# Nanobody mutants at the surface of a DUF4939 protein

The target was a DUF4939 domain-containing protein from Colubroidea, a group of snakes. Its binding site spanned helices and adjoining loops, with acidic residues beside a largely hydrophobic patch.

Target sequence: MDQLRADNAQLSQQVALLTAQVAQMQAACPHHKCPVAVPDKFDGSLAQFPAFFGQCHLYMSLWPVDFPTDQDKVGFLISLLSGSAARWATPLLTQPNQVLDNYGEFCCQFRAMFEDPV

Starting nanobody (VHH): QVQLVESGGGLVQAGGSLRLSCAASGLTRYTRKMAWFRRAPGKEREFVAAIHPSEGTTYYADSVKGRFTISRDHAKNTVSLQMNSLRPEDTAVYYCAAQLLFNPYIGSTEEAFDYWGQGTRVTVSA

The predicted pose of the binder on its target:
């Protein structure tokens, strides 16, 4: 438990450093005129979940014009899933409640599946 | 079977106006946004305008702001580009494009769009 908390803290620091680098690149290039690298894909690893989840939220906060609706945000996260995470997400697309329309509900289910309970 | 068909291109005098239309068929509920791009002779294809169909938010390249208006015609289920105050440098083949919800690319790049029409030619004479 203490090692996992230390690993999460280290990953959070790496996200913060990458955030600063992205902000510097944005200041050097006008929005929508430079290539913007998308976050790495998430395969369902519990150890990598905090970094992936944080990186996605950071990315969307830096480009708010591109994420105006809950569908845009949910679609973006799903597009970055691979492995067991992609397999988990597939049935959600066929549910009657259309999880694509509710970012809060999607995130709730996503954390319930992949966030380490400790 | 997504199909995008542009229409409304033609020859027009500088300062004139032209309205392009994009008829879309086979789109699913997973269509995120639609856009217009253009390719001038000897140049790369460049972004012109985009519209998010569910929200109605519009985006424009700097070179066309204030002159071009992208809109959705709800009754005709089409996306249109009204082009006013046309200039010779607006001469190009204009392409309609659609982005799916699961495409992770953002912004105004070609990689952000999954489906493309065949294009319609616009010529603006001096």
């Amino acid at each position: 438990m203490d090692q996992l908390r230390a690993d999460n803290a280290q990953l959070s620091q790496q996200v913060a450093l990458l955030t600063a680098q992205v902000a510097q690149m944005q200041a050097a290039c006008p929005h929508h005129k430079c290539p913007v690298a998308v976050p790495d894909k998430f395969d369902g690893s519990l150890a990598q979940f905090p970094a992936f989840f944080g990186q996605c939220h950071l990315y969307m906060s830096l480009w708010p014009v591109d994420f105006p609706t809950d569908q845009d945000k949910v679609g973006f996260l799903i597009s970055l899933l691979s492995g067991s995470a992609a397999r988990w997400a597939t049935p959600l697309l066929t549910q009657p409640n259309q999880v694509l329309d509710n970012y809060g509900e999607f995130c709730c289910q996503f954390r319930a599946m992949f966030e380490d309970p400790v | 079977q997504v199909q995008l068909v542009e229409s409304g291109g033609g020859l027009v005098q500088a300062g004139g106006s032209l309205r392009l239309s994009c008829a879309a068929s086979g789109l699913t509920r997973y269509t995120r946004k639609m856009a217009w791009f253009r390719r001038a002779p000897g140049k790369e294809r460049e972004f012109v305008a985009a519209i998010h169909p569910s929200e109605g938010t519009t985006y424009y390249a700097d070179s066309v702001k204030g002159r071009f208006t992208i809109s959705r015609d709800h009754a005709k289920n089409t996306v249109s580009l009204q082009m006013n105050s046309l200039r010779p440098e607006d001469t190009a083949v204009y392409y309609c494009a659609a982005q799916l919800l699961f495409n992770p690319y953002i912004g105004s790049t070609e990689e952000a769009f999954d489906y493309w029409g065949q294009g319609t030619r616009v010529t603006v004479s001096a």

Nothing was measured experimentally; all structures and binding effects were computed predictions. Residues are numbered sequentially along each chain, not by an antibody scheme. Each mutant was made from, and compared with, the best design so far, called the reference.

## CDR3 and its neighbouring loops

The mutant Y30W, S54Q, P104T was predicted to underperform the starting reference. Binder Tyr30 in CDR1 had rested on target Leu100, binder Ser54 in CDR2 had grazed target Thr69, and binder Pro104 in CDR3 had lain against target Phe76 and Ser79. The mutant could not be placed reliably, but losing proline's rigid, nonpolar ring may have contributed.

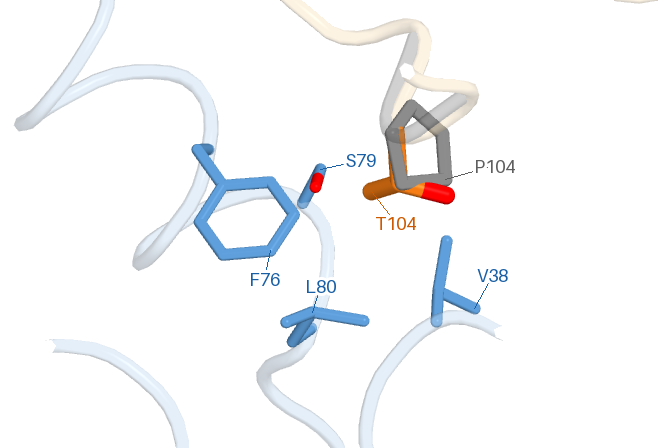
P104T laid onto the reference pose, with the old side chain gray, the new one orange, and target Val38, Phe76, Ser79 and Leu80 blue. Throughout, dashed lines are the polar contacts of just the one model drawn; the discussion ignores those that don't recur across predictions.

With I106P and G107Y, the nanobody was expected to bind less avidly. In CDR3, Ile106 had nestled among target Tyr59, Trp63, Asp66 and Phe67, while the binder's Gly107 backbone had hydrogen-bonded to target Asp66. Both mutations restrict backbone geometry, but no dependable model showed what they did together.

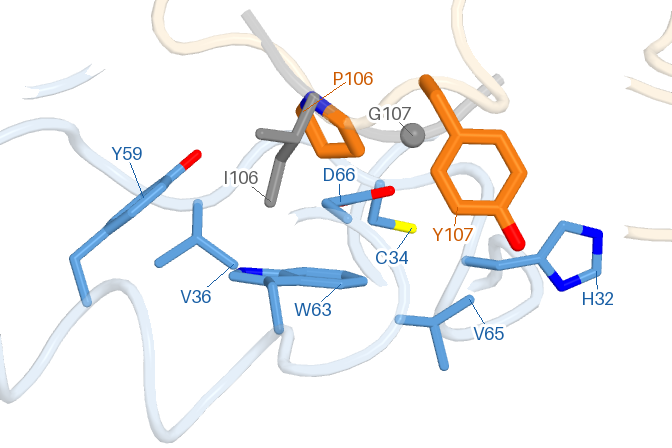
I106P and G107Y near target Tyr59, Trp63 and Asp66.

Against the reference, R32H, Y105R, S108R was computed to be worse. Binder Arg32 in CDR1 had formed a salt bridge with target Asp72 and a hydrogen bond to the target's Asp66 backbone. Binder Tyr105 had brushed target Val38, and binder Ser108 had hydrogen-bonded to the target's His32 backbone. The new pose was uncertain, though a shorter, mostly neutral histidine would plausibly weaken the charge pairing.

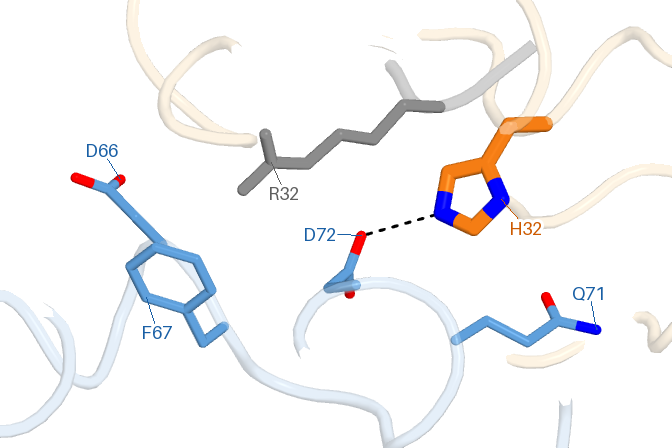
R32H near target Asp66 and Asp72.

For P104Y with S108N, the predicted consequence was weaker binding. The mutations replaced the proline against target Phe76 and the serine at target His32. Tyrosine may have been a poor substitute for proline's compact ring, although its contacts could not be established.

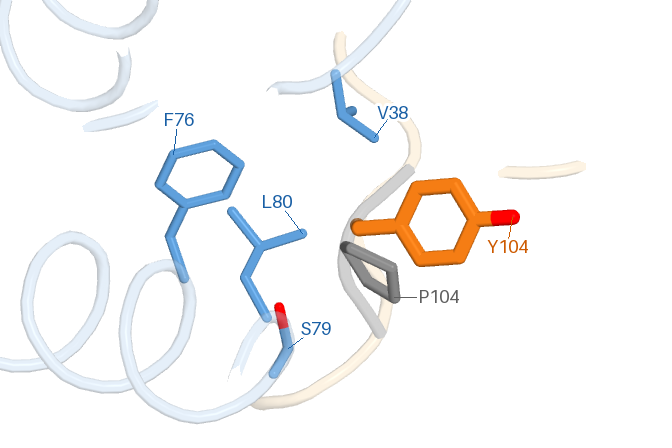
P104Y near target Phe76 and Ser79.

E55D, I106L and S108Y together seemed to hurt modelled binding. Binder Glu55 in CDR2 had leaned on target Pro68. Aspartate shortened that side chain, leucine rebranched the one facing target Trp63, and tyrosine added bulk near target His32. Without a trustworthy pose, the cause remained open.

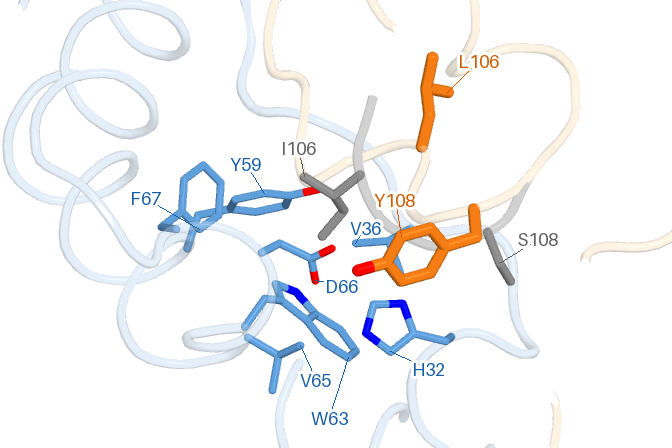
I106L and S108Y laid onto the reference pose near target His32, Tyr59 and Trp63.

The computed effect of L101V, P104M and G107T was unfavorable. Binder Leu101 in CDR3 had touched target Gln71, Gly75 and Leu100. No clear pose emerged, but valine may have fallen short of that surface, while replacing proline and glycine could have reshaped the loop.

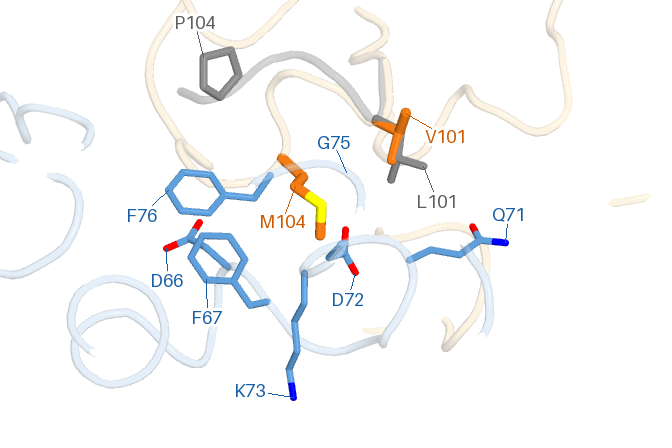
P104M and L101V laid onto the reference pose near target Gln71, Gly75 and Phe76.

## Target Asp66 and the surface around it

The mutant K33N, G107N was predicted to match the reference, so the starting design was kept. Binder Lys33 in CDR1 had formed a salt bridge with target Asp66, whereas asparagine made no lasting contact. Binder Asn107 preserved the backbone hydrogen bond to that aspartate, so the bond did not require glycine. New packing on target Val38, Thr69 and Ser79 may have offset losses here and elsewhere.

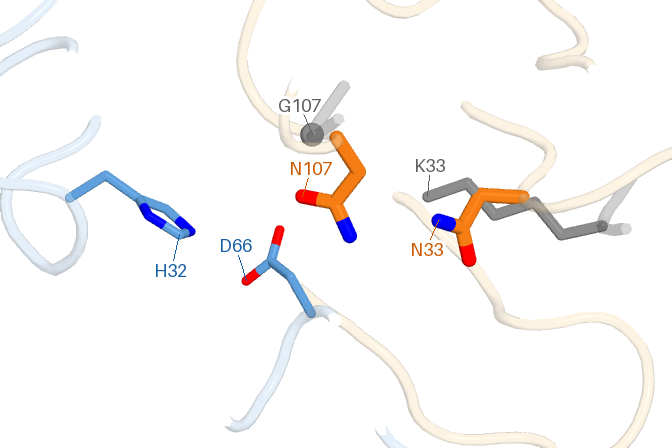
G107N and K33N near target His32 and Asp66.

With Y30F, P53W and I106P, the nanobody was expected to bind more avidly, and it became the reference. Binder Phe30 only skimmed target Leu93 and Leu100, and binder position 53 in CDR2 had no stable contact before or after. Of isoleucine's partners, binder Pro106 kept only target Tyr59. Elsewhere, binder Phe47 gained target His32 and binder Glu55 gained target Thr69, but other contacts disappeared. These changes did not readily explain the improvement.

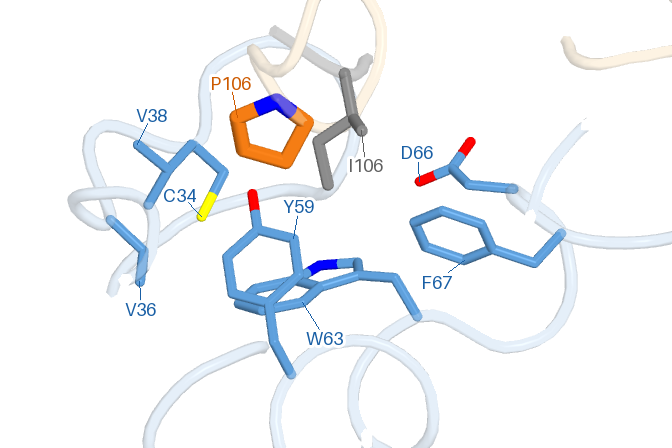
I106P near target Tyr59, Trp63, Asp66 and Phe67.

## The target's helical face and its flanks

Compared with this reference, P104E, S108T was computed to be worse. Binder Pro104 had sat against target Phe76 and Ser79, and binder Ser108 against target His32. The new arrangement was unresolved, but burying a charge beside phenylalanine would probably be costly.

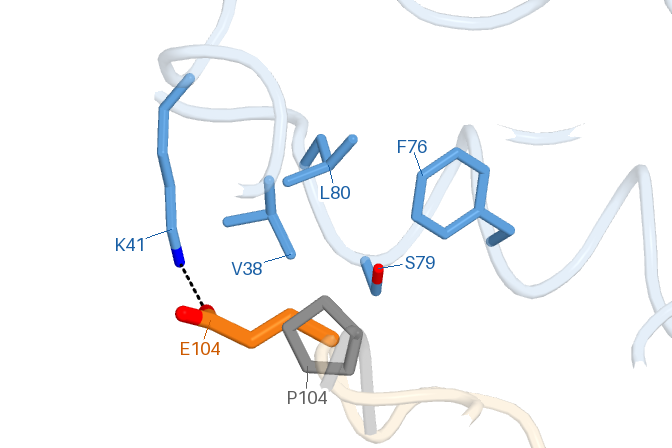
P104E near target Val38, Phe76 and Ser79.

For R32S, L101G and F102I, the predicted consequence was much weaker binding. The mutations removed the charge paired with target Asp72, the side chain covering target Gln71 and Gly75, and the CDR3 ring against target Gly75, Ile78 and Leu93. No reliable pose remained, perhaps because polar and hydrophobic anchors were disturbed together.

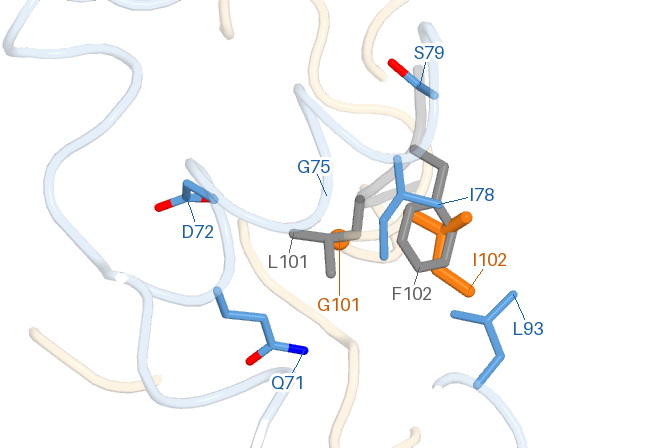
F102I and L101G near target Gln71, Gly75, Ile78 and Leu93.

H52F, Y59F and F102L seemed neutral for modelled binding and were not carried forward. In CDR2, Phe52 lost histidine's hydrogen bond to target Asp72 but lay against target Asp66 and Pro68. Binder Phe59 still touched target His31 and Val65, without tyrosine's hydrogen bond to the latter's backbone. Binder Leu102 kept phenylalanine's partners and added target Ser79. New salt bridges, from binder Arg29 to target Asp101 and binder Arg32 to target Asp66, may have compensated for the lost bonds.

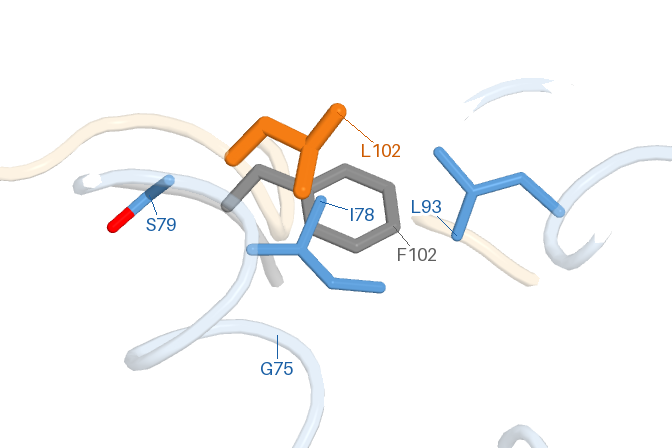
F102L near target Gly75, Ile78, Ser79 and Leu93.

The computed effect of H52R, P106F and S108F was strongly unfavorable. Binder His52 had fitted against target Pro68 and Asp72, binder Pro106 against target Tyr59, and binder Ser108 against target His32. Enlarging all three may have crowded the interface, though no credible pose confirmed this.

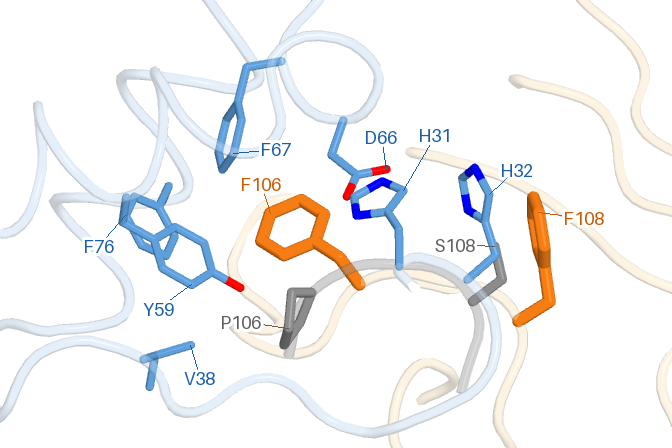
P106F and S108F near target His32, Tyr59 and Asp66.

The mutant F30D, L101V, S108T was predicted to underperform the reference. It put a charge where the binder had grazed target Leu93 and Leu100, shortened the side chain on target Gln71 and Gly75, and added a methyl group near target His32. Poorer hydrophobic contact was a possible cause, but the geometry was uncertain.

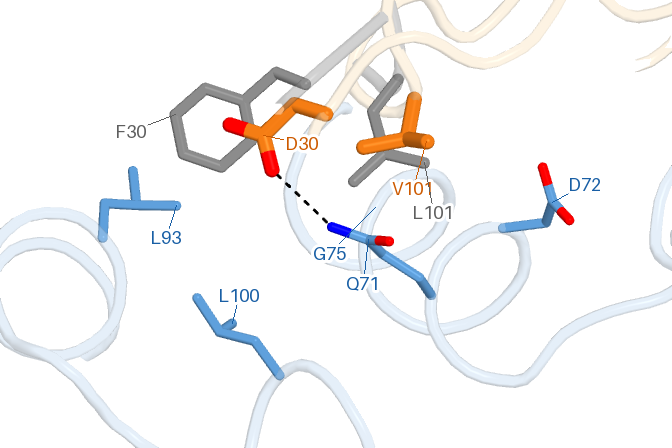
L101V and F30D near target Gly75, Leu93 and Leu100.

## Around target Asp66 and Asp72

With R32K and S108R, the nanobody was expected to bind more avidly, and both mutations entered the reference. Binder Lys32 kept the hydrogen bond to the target's Asp66 backbone and touched target Asp72 without arginine's salt bridge. Where serine had met target His32, binder Arg108 lay against target Trp63 and formed a salt bridge with target Asp66. Extra positive charge plausibly suited this acidic patch, although S108R had not sufficed alongside R32H and Y105R.

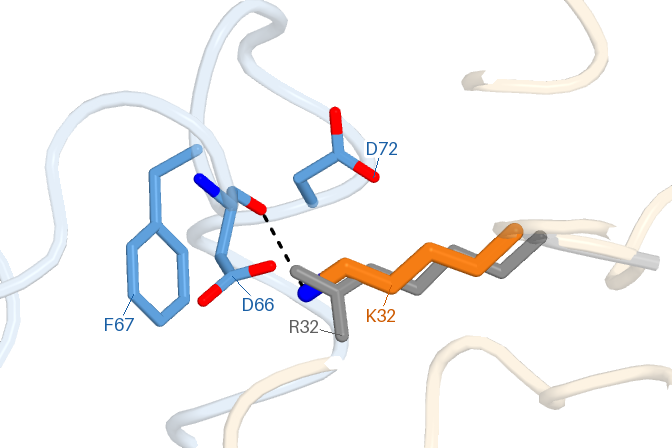
R32K near target Asp66, Phe67 and Asp72.

Against the updated reference, K32L, Y59S, P104V was computed to be far worse. It removed the charge beside the target's aspartates and the ring resting on target Val65. It also replaced binder Pro104, which had contacted target Val38, Phe76 and Leu80 and hydrogen-bonded through its backbone to target Tyr59. The mutant could not be positioned with confidence, and any of these losses might have mattered.

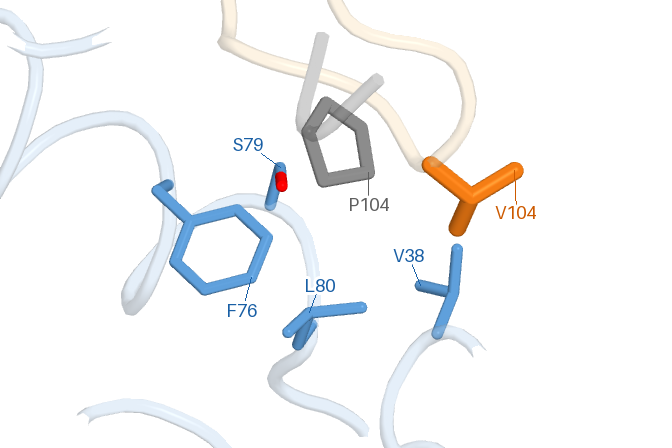
P104V near target Val38, Phe76 and Leu80.

For K32R, L100R and G107Y, the predicted consequence was stronger binding, and this mutant became the reference. The restored binder Arg32 kept lysine's contacts and added salt bridges to target Asp66 and Asp72, probably helped by its broad guanidinium group. Binder Tyr107 packed against target Asp66 in place of glycine's backbone hydrogen bond. Binder position 100 in CDR3 made no persistent contact as either residue. No mutation could be credited alone.

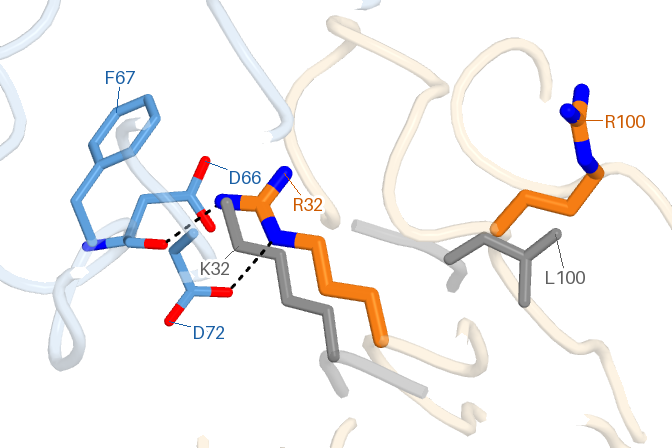
K32R and L100R with target Asp66, Phe67 and Asp72.

H52R, R100L and Y105H seemed to hurt modelled binding severely. Binder His52 had touched target Pro68 and hydrogen-bonded to target Asp72, binder Tyr105 had rested on target Val38, and binder Arg100 had lacked a steady partner. The new pose was unreliable, but a long, charged arginine may have fitted poorly where a ring had sat.

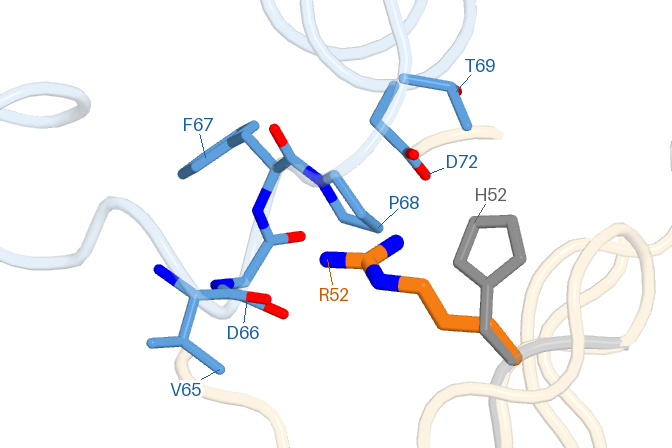
H52R laid onto the reference pose near target Asp66, Pro68 and Asp72.

## The whole interface

The best design carried Y30F, P53W, L100R, I106P, G107Y and S108R. It ranked far above the start in the predictions, and its interface was modelled with moderate confidence.

Final sequence: QVQLVESGGGLVQAGGSLRLSCAASGLTRFTRKMAWFRRAPGKEREFVAAIHWSEGTTYYADSVKGRFTISRDHAKNTVSLQMNSLRPEDTAVYYCAAQRLFNPYPYRTEEAFDYWGQGTRVTVSA

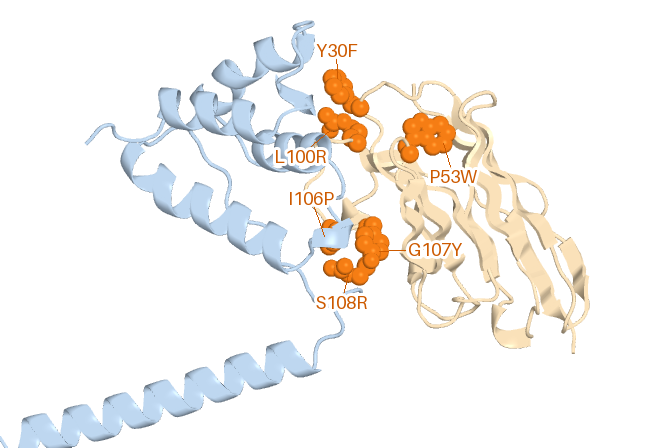
The final complex, with the target pale blue, the binder pale orange and side chains that differ from the start as orange spheres.

Because every mutant combined mutations, preferences at single positions were inferences. The predictions favored positive charge facing target Asp66 and Asp72, chiefly arginine or lysine at binder position 32. Binder Lys33 also paired with target Asp66 but appeared replaceable. Binder Arg108 ended against target His31 and His32, so its salt bridge was not a fixed feature.

Along the target helices, the predictions favored a nonpolar stretch of CDR3: leucine at 101, phenylalanine or leucine at 102, and proline at 104. In CDR2 they favored rings, with histidine or phenylalanine at 52 against target Pro68, and tyrosine or phenylalanine at 59 against target Val65. Binder Pro106 and Tyr107 depended on context, ranking worse as a pair in the starting design yet both appearing in the best one.

The combinations to avoid, according to the predictions, were those that replaced binder Pro104, shortened binder Leu101, removed the positive charge at binder position 32 or put arginine at binder position 52.